# Tuning a nanobody against a DUF3298 domain-containing protein

The target is a DUF3298 domain-containing protein: MRLLKFAALGSLVVLLSACQSLFKPGLDDPLPTERLASEHLKPGCQGEQCPLVNIDTLKFPDEPQLDPIVERALLEMTRENNETPLPASLAAYERQFLDSAEPGWSSYLQAKVREQHDGLVIIELSSYLFTGGAHGMPGRGFINYDRRQHKVLSLQDMLVPGQEEAFWKQAELAHKAWLLANKLDQDADFQKTWPFQRTPHVALTFGAVTLKYDAYSIAPYSYAHPELKIPYPRLNGIVKPNLFPGRG

The starting nanobody, numbered sequentially rather than by an antibody scheme: QVQLVETGGGLVQPGGSLRLSCTASGFDLYRLASNWVRQAPGKGLEWLSGISGGSGDTYYADSVKGRFTISRDNAKNTLYLQMNSLQPDDTAVYFCAKGIDEIASPNIDVDSIIWGQGTQVTVSS

Computed backbone of the complex, before any changes:
């Protein structure tokens, strides 16, 4: 009698778990996107020096909770520091920027899908802010969205617990490969000036894990935004196995 | 509407020339870098050339240096690629792409913000 009661409860739990799987959307199909792109000049301004804002972003009709995540991530790229208030929306940011902008100022914000694979949506974020001087200030970022969990993955979410230092050691090897590919491996002065550092910009791209660097981080501005690649075989026991491509 | 439209592709014999055009609408090409990229059949994307925003400094991949010339007409909001001495391995779909930085970047997958639909170039005898 006790074994039959536990078997019945176990069967019900298994059936409920199977039903939950049947209600999940098809993760092999790309998440559709709706592109929203505009460029606006400061109202009432005429000529070539008019301040502008260009916002080129995405909505996800079949995953609408991702929309405010993308908007907030782009807005965070507009903050100079933690003391600067976060604008309430991209529309509010555009108005605030154009209201205060001096001649020649411009602000660019973009979100695009870089890749979708294995239930992951990899969104690349880009910014460019020109407020005078020799050139503007570019910014980069990633969102690694897991459709299975409906969650943005942090680096800690990607790693086997306790493996962060091992991950960054693999990143240092990828940096050495990047130096070699750019013929910088024998340039001691370059390496002293531009040493390896960690980046917050990590993407679970299909071919390898991508580490993207802001300008002036591991190389001068003429190298733009360096990308380091860590092959997934080097991440065995470091990155969670279910995040490897083809493991779905 | 923010878009890029490429034109000027076609069939040409080896050693021939073509001029590609890319017209921007809804934004100004002048302020940020613009790039030409191609994709040959069954191959990945290959960055060819870029022109920096403002200054108009030009950059070329080694594979096209000396044969291809990038230019920009700000008044017409149009990017050009003059292609000379074309060979069969130049056969590809050619795209223009607006960068999000002032400096043209060979890393086309991550630094381009707007892509055109492409124009076919076929070099065949």
């Amino acid at each position: 009698m006790r074994l039959l009661k536990f078997a019945a409860l176990g069967s019900l739990v298994v059936l409920l778990s199977a039903c939950q799987s049947l209600f999940k959307p098809g993760l092999d199909d790309p998440l559709p996107t709706e592109r929203l792109a505009s460029e606006h000049l400061k109202p009432g301004c005429q000529g070539e020096q008019c301040p502008l804002v260009n916002i080129d972003t995405l909505k996800f009709p079949d995953e609408p909770q991702l929309d405010p995540i993308v908007e907030r991530a782009l807005l965070e790229m507009t903050r100079e520091n933690n003391e600067t208030p976060l604008p309430a929306s991209l529309a509010a940011y555009e108005r605030q920027f154009l209201d205060s902008a001096e001649p020649g100022w411009s602000s660019y914000l973009q979100a695009k899908v870089r890749e979708q694979h294995d239930g992951l949506v990899i969104i690349e974020l880009s910014s460019y802010l020109f407020t005078g001087g020799a050139h503007g200030m570019p910014g980069r970022g990633f969102i690694n969205y897991d459709r299975r969990q409906h969650k943005v993955l942090s680096l800690q979410d990607m790693l086997v617990p306790g493996q962060e230092e091992a991950f960054w050691k693999q990143a240092e090897l990828a940096h050495k490969a990047w130096l070699l590919a750019n013929k910088l491996d024998q340039d001691a002065d370059f390496q002293k000036t531009w040493p390896f550092q960690r980046t917050p910009h990590v993407a679970l791209t299909f071919g390898a894990v991508t580490l993207k660097y802001d300008a002036y981080s591991i190389a001068p501005y003429s190298y733009a935004h360096p990308e380091l690649k860590i092959p997934y075989p080097r991440l065995n026991g470091i990155v969670k196995p279910n995040l490897f491509p083809g493991r779905g | 509407q923010v878009q890029l439209v490429e034109t000027g592709g076609g069939l040409v014999q080896p050693g021939g020339s073509l001029r590609l055009s890319c017209t921007a609408s809804g934004f100004d090409l002048y302020r940020l870098a613009s790039n030409w990229v191609r994709q040959a059949p069954g191959k990945g994307l290959e960055w060819l050339s870029g022109i920096s925003g403002g200054s108009g400094d030009t950059y070329y991949a080694d594979s096209v240096k000396g044969r291809f010339t990038i230019s920009r007409d700000n008044a017409k909001n149009t990017l050009y690629l003059q292609m000379n001495s074309l060979q069969p391995d130049d056969t590809a779909v050619y795209f223009c792409a607006k960068g999000i930085d002032e400096i043209a970047s060979p890393n086309i997958d991550v630094d381009s913000i707007i892509w055109g639909q492409g124009t076919q170039v076929t070099v065949s005898s």

All structures and binding outcomes here are computed predictions, not laboratory measurements.

## 1. I100T

Relative to the starting design, our first baseline, I100T is predicted to weaken the association with the target. In the binder's CDR3 loop, I100 rests against the target's strand residues Y108, S126 and S127. With threonine there, the binder cannot be placed reliably. Threonine is smaller and more polar, so it probably covers this patch less well. I100 stays.

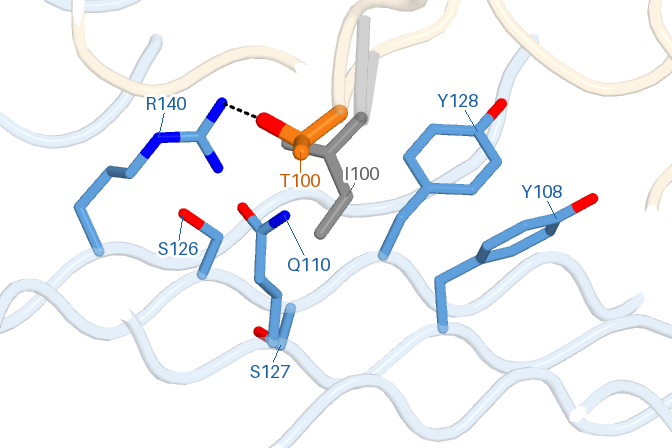
I100T near target Y108, S126 and S127, with the old side chain in gray, the new one in orange and target residues in blue. In every panel, a dashed line is a polar contact in that particular model; the text goes by what most predictions agree on, which may be fewer bonds.

## 2. R31L

The R31L mutant performs worse than the baseline in predicted binding. R31, in the binder's CDR1, hydrogen-bonds to the backbone of target loop residues E48 and C50 and leans on target L52. The mutant has no dependable pose to inspect, but leucine's side chain cannot donate hydrogen bonds, which is a likely reason for the loss. R31 stays.

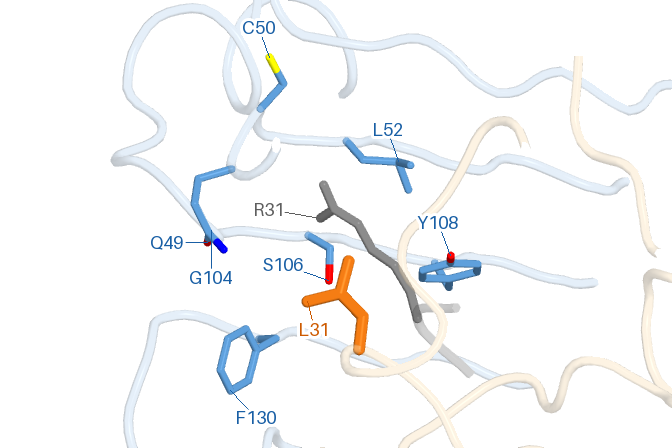
R31L, shown with target residues including C50, L52 and Y108.

## 3. D28T

Placed in the baseline, D28T shifts predicted binding strongly for the better. The binder's D28, in CDR1, holds a negative charge close to another on target E39. Threonine is neutral and hydrogen-bonds to E39, with a backbone hydrogen bond also linking the pair. The gain plausibly comes from turning repulsion into attraction. D28T joins the baseline.

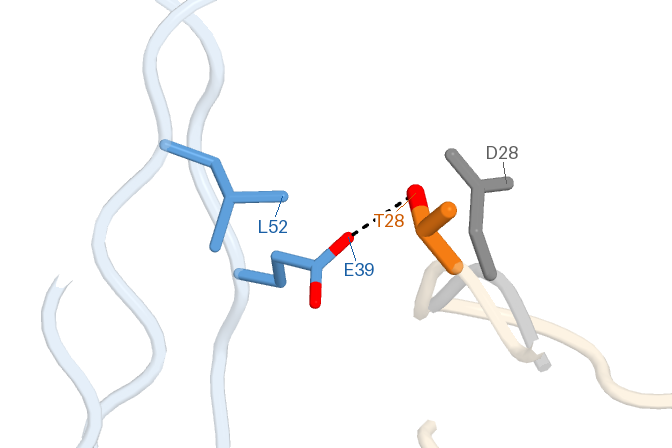
D28T beside target E39 and L52.

## 4. Y30N

Taken alone, the Y30N mutant may well bind as tightly as the baseline, according to the prediction. The binder's CDR1 tyrosine lies against target E48, whereas the shorter asparagine only grazes it. The ring's contact with this target loop seems to contribute little. With nothing gained, the baseline keeps Y30.

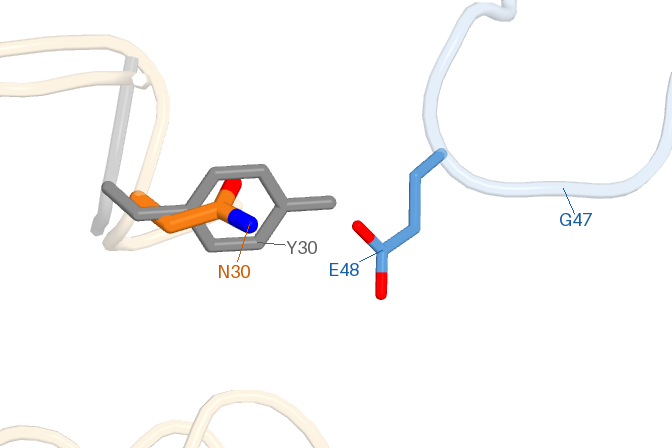
Y30N next to target G47 and E48.

## 5. N107G

The predicted effect of N107G on binding is negative. In CDR3, the binder's N107 only brushes target N182, S222, Y223 and A224, and glycine keeps no consistent contact. Such light touches hardly explain the loss. One possibility is that glycine loosens the loop, making its bound shape more costly to hold. The mutation is dropped.

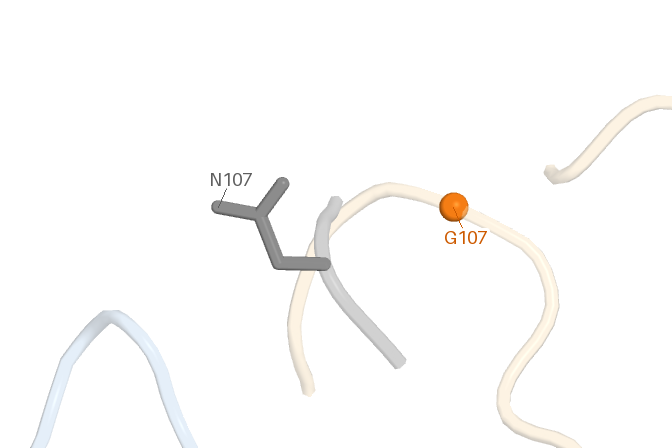
N107G, with the previous binder laid onto the new pose.

## 6. D111H

The prediction classes D111H as strongly affinity-enhancing. The binder's D111, in CDR3, forms a salt bridge with target R114 but also sits near the target's acidic E124 and E227. Histidine still lies against R114 and hydrogen-bonds to it, without the negative charge. Elsewhere, binder N107 gains a hydrogen bond to the backbone of target S222.

Relief from repulsion appears to outweigh the lost salt bridge, a reminder to judge a charge by all its neighbors. D111H is carried forward alongside D28T.

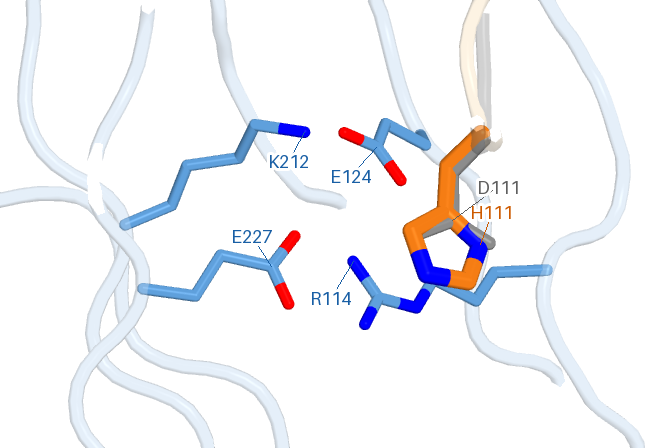
D111H among target R114, E124, K212 and E227.

## 7. N107H

Compared with the baseline, N107H does not appreciably alter the modelled association. The binder's asparagine now touches target Y223 and hydrogen-bonds to the backbone of target S222. Histidine keeps the Y223 contact but loses the bond. Together with the glycine result, this suggests that having a side chain here matters more than that particular bond. The baseline is unchanged.

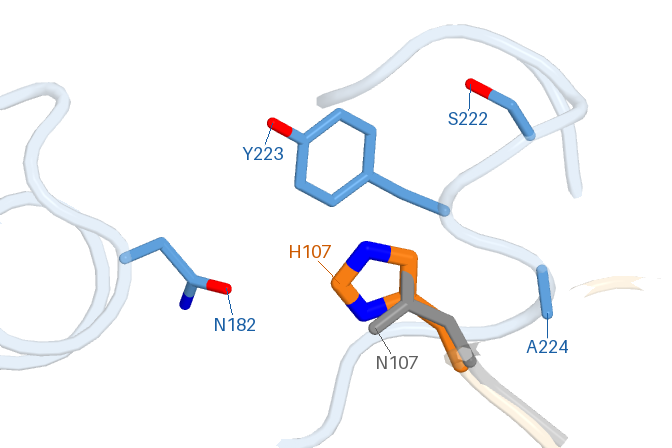
N107H with target N182, S222, Y223 and A224.

## 8. G26Y

Against the target, the G26Y mutant is predicted to perform on par with the baseline. The binder's G26, in CDR1, makes only glancing contact with target E39, and the much larger tyrosine does no more. The added ring apparently finds nothing to settle against, and G26 stays.

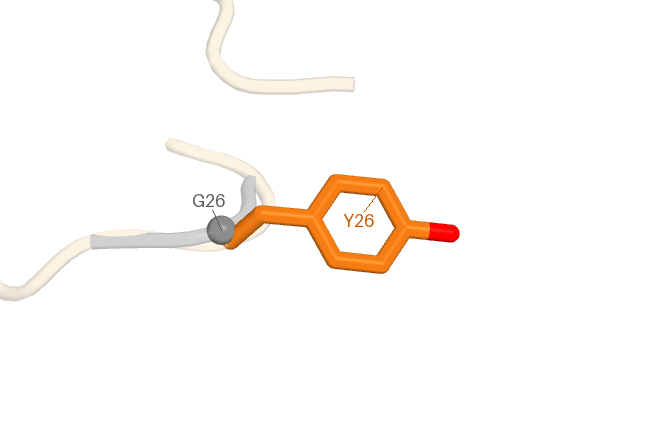
A close-up of G26Y on the binder.

## 9. S105H

Introduced into the baseline, S105H leaves computed binding about where it was. The binder's CDR3 serine hydrogen-bonds to the backbone of target S222, while histidine merely skims that residue. This bond seems dispensable, but replacing serine brings no benefit, so S105 remains.

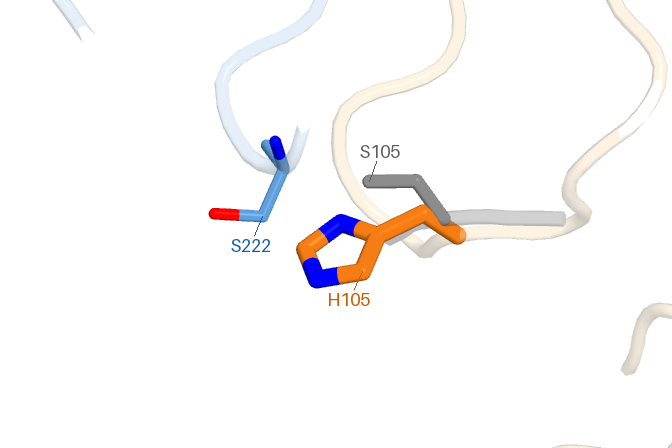
S105H beside target S222.

## 10. E102D/N107H

The E102D/N107H double mutant is predicted to bind more tightly than the baseline. Both mutations lie in CDR3. Shortening binder E102 to aspartate keeps its contact with target Y128 but gives up the hydrogen bond to it. Binder H107 lies against target S222 and Y223, without asparagine's bond to the S222 backbone.

Other contacts shift too. Binder I100 gains contact with target S127 and a backbone hydrogen bond with target R140, and binder D109 settles against target H225. Meanwhile, binder V2 loses its backbone hydrogen bond with target R35, and binder F27 eases away from target E39.

N107H alone is neutral on this same baseline, so the gain may come from E102D or from the pairing, perhaps through a better-seated CDR3. E102D is not tested alone, and both mutations join the baseline.

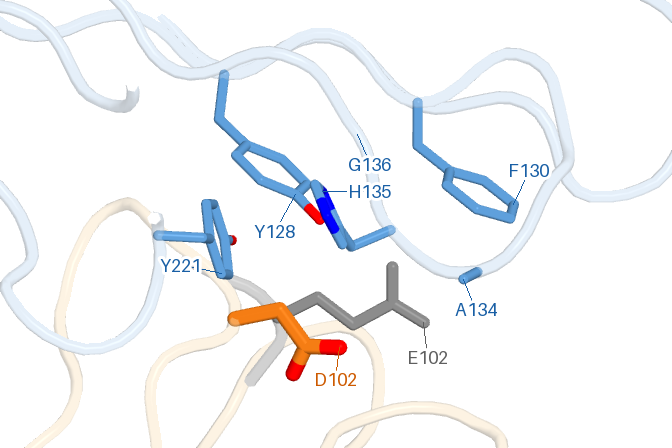
E102D, shown with target residues including Y128, H135 and Y221.

## 11. R31F

R31F has a negative effect on modelled binding. In the binder's CDR1, phenylalanine lies against target L52, G104, S106 and Y108 but cannot reproduce arginine's hydrogen bonds to the backbone of target E48 and C50. Target E48 also loses its contact with binder Y30 and its hydrogen bond with the binder's framework residue N74.

Both hydrophobic replacements at position 31 fare worse, suggesting that extra packing cannot replace a polar hold on this target loop. R31 is retained.

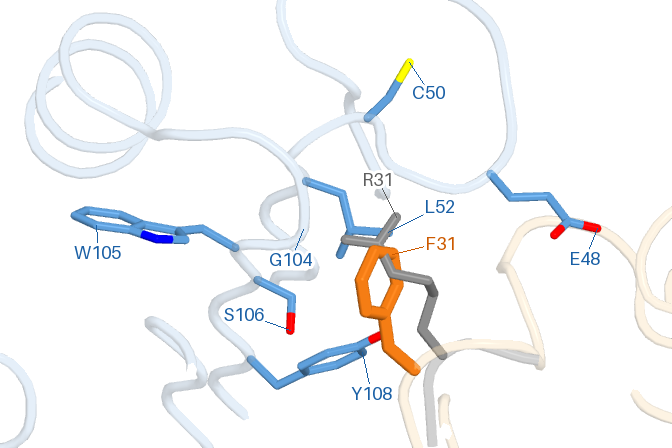
R31F amid target residues including E48, C50, L52, S106 and Y108.

## 12. D109T

D109T is classed as affinity-reducing in the prediction. The binder's D109, in CDR3, is near the target's acidic E124 and E227, but it forms salt bridges with target R140 and K212. Threonine holds no lasting contact. Nearby hydrogen bonds disappear too, between binder H111 and target K112, and between binder S112 and target Q110 and R140.

Unlike at binder position 111, attraction to the basic partners appears to outweigh repulsion from the same acidic pair. D109 stays.

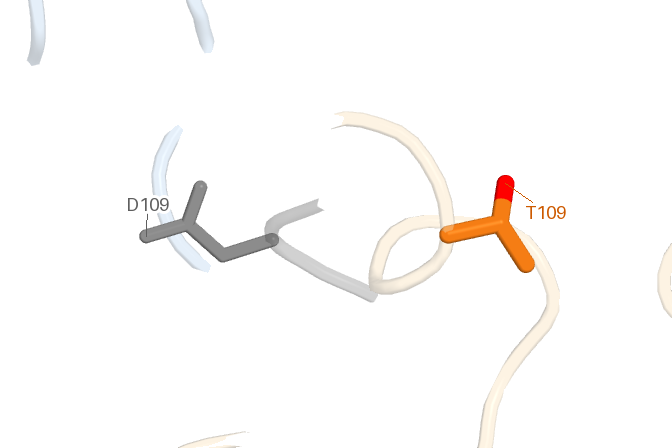
D109T, with the previous binder superimposed on the new pose.

## 13. F27Q

Relative to the baseline, F27Q leaves the predicted association essentially unchanged. Phenylalanine and glutamine at this CDR1 position both make only faint contact with target E39 and N54. Binder V2 loses its contact with target R35, at no evident cost. The baseline keeps F27.

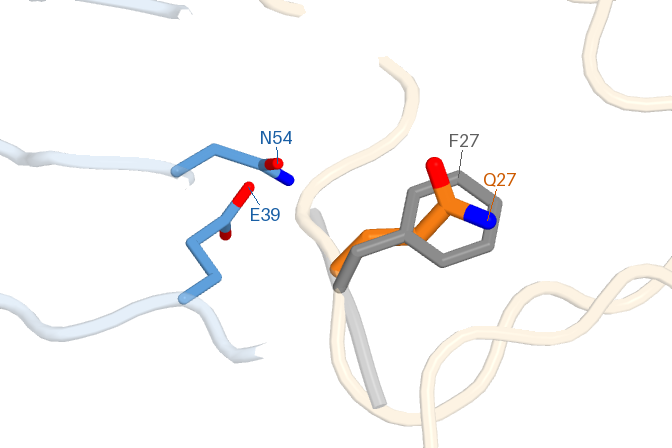
F27Q near target E39 and N54.

## 14. D109Y

The D109Y mutant performs far worse than the baseline in computed binding. Tyrosine gives up the CDR3 aspartate's salt bridges to target R140 and K212 and finds no stable contact of its own. Binder D102 gains hydrogen bonds to target Y128, Y221 and the G136 backbone, but binder V2, N74 and I100 lose interactions with target R35, E48 and S127, respectively.

Threonine also removes the charge, so the larger penalty may reflect a bulky ring pushing the binder out of position. D109 is kept.

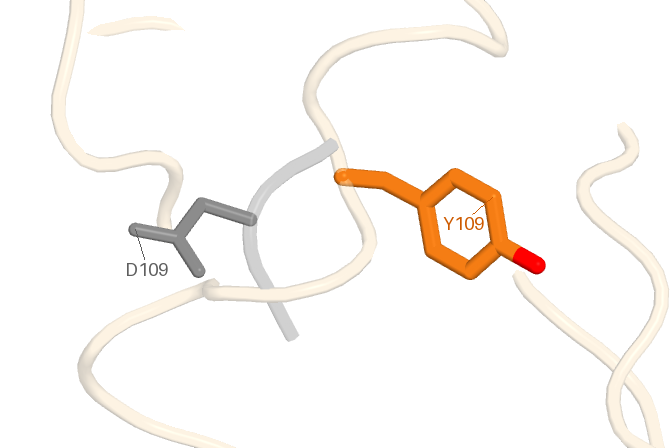
D109Y, with the previous binder overlaid on the new pose.

## The final design and what the target wants

The best design of the series carries D28T/E102D/N107H/D111H and is predicted to bind far better than the start, with a confidently modelled interface.

Its sequence is: QVQLVETGGGLVQPGGSLRLSCTASGFTLYRLASNWVRQAPGKGLEWLSGISGGSGDTYYADSVKGRFTISRDNAKNTLYLQMNSLQPDDTAVYFCAKGIDDIASPHIDVHSIIWGQGTQVTVSS

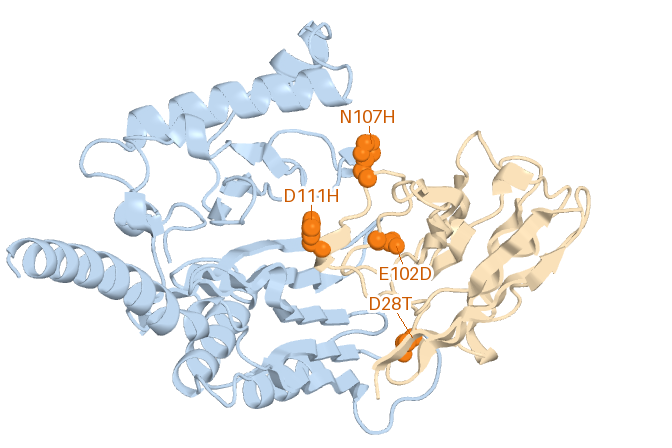
The whole final complex, with the target in pale blue, the binder in pale orange and side chains that differ from the start as orange spheres.

In the binder's CDR1, the predictions favor a small, neutral hydrogen-bonding residue at 28, such as threonine, opposite target E39. They also favor arginine at 31 to reach the backbone of the target's E48–C50 loop.

In CDR3, they favor hydrophobic isoleucine at 100 against target Y108, aspartate at 109 to pair with target R140 and K212, and histidine over aspartate at 111 beside target R114. Aspartate at 102 and histidine at 107 are favored together. Binder positions 26, 27, 30 and 105 tolerate the mutations tried but gain nothing from them.

The predictions argue against hydrophobic replacements at binder position 31, threonine at 100, glycine at 107 and losing the acid at 109, especially to a bulky ring. Near the target's E39, E124 and E227, they favor avoiding negative charge unless it is as well partnered by basic residues as the binder's D109.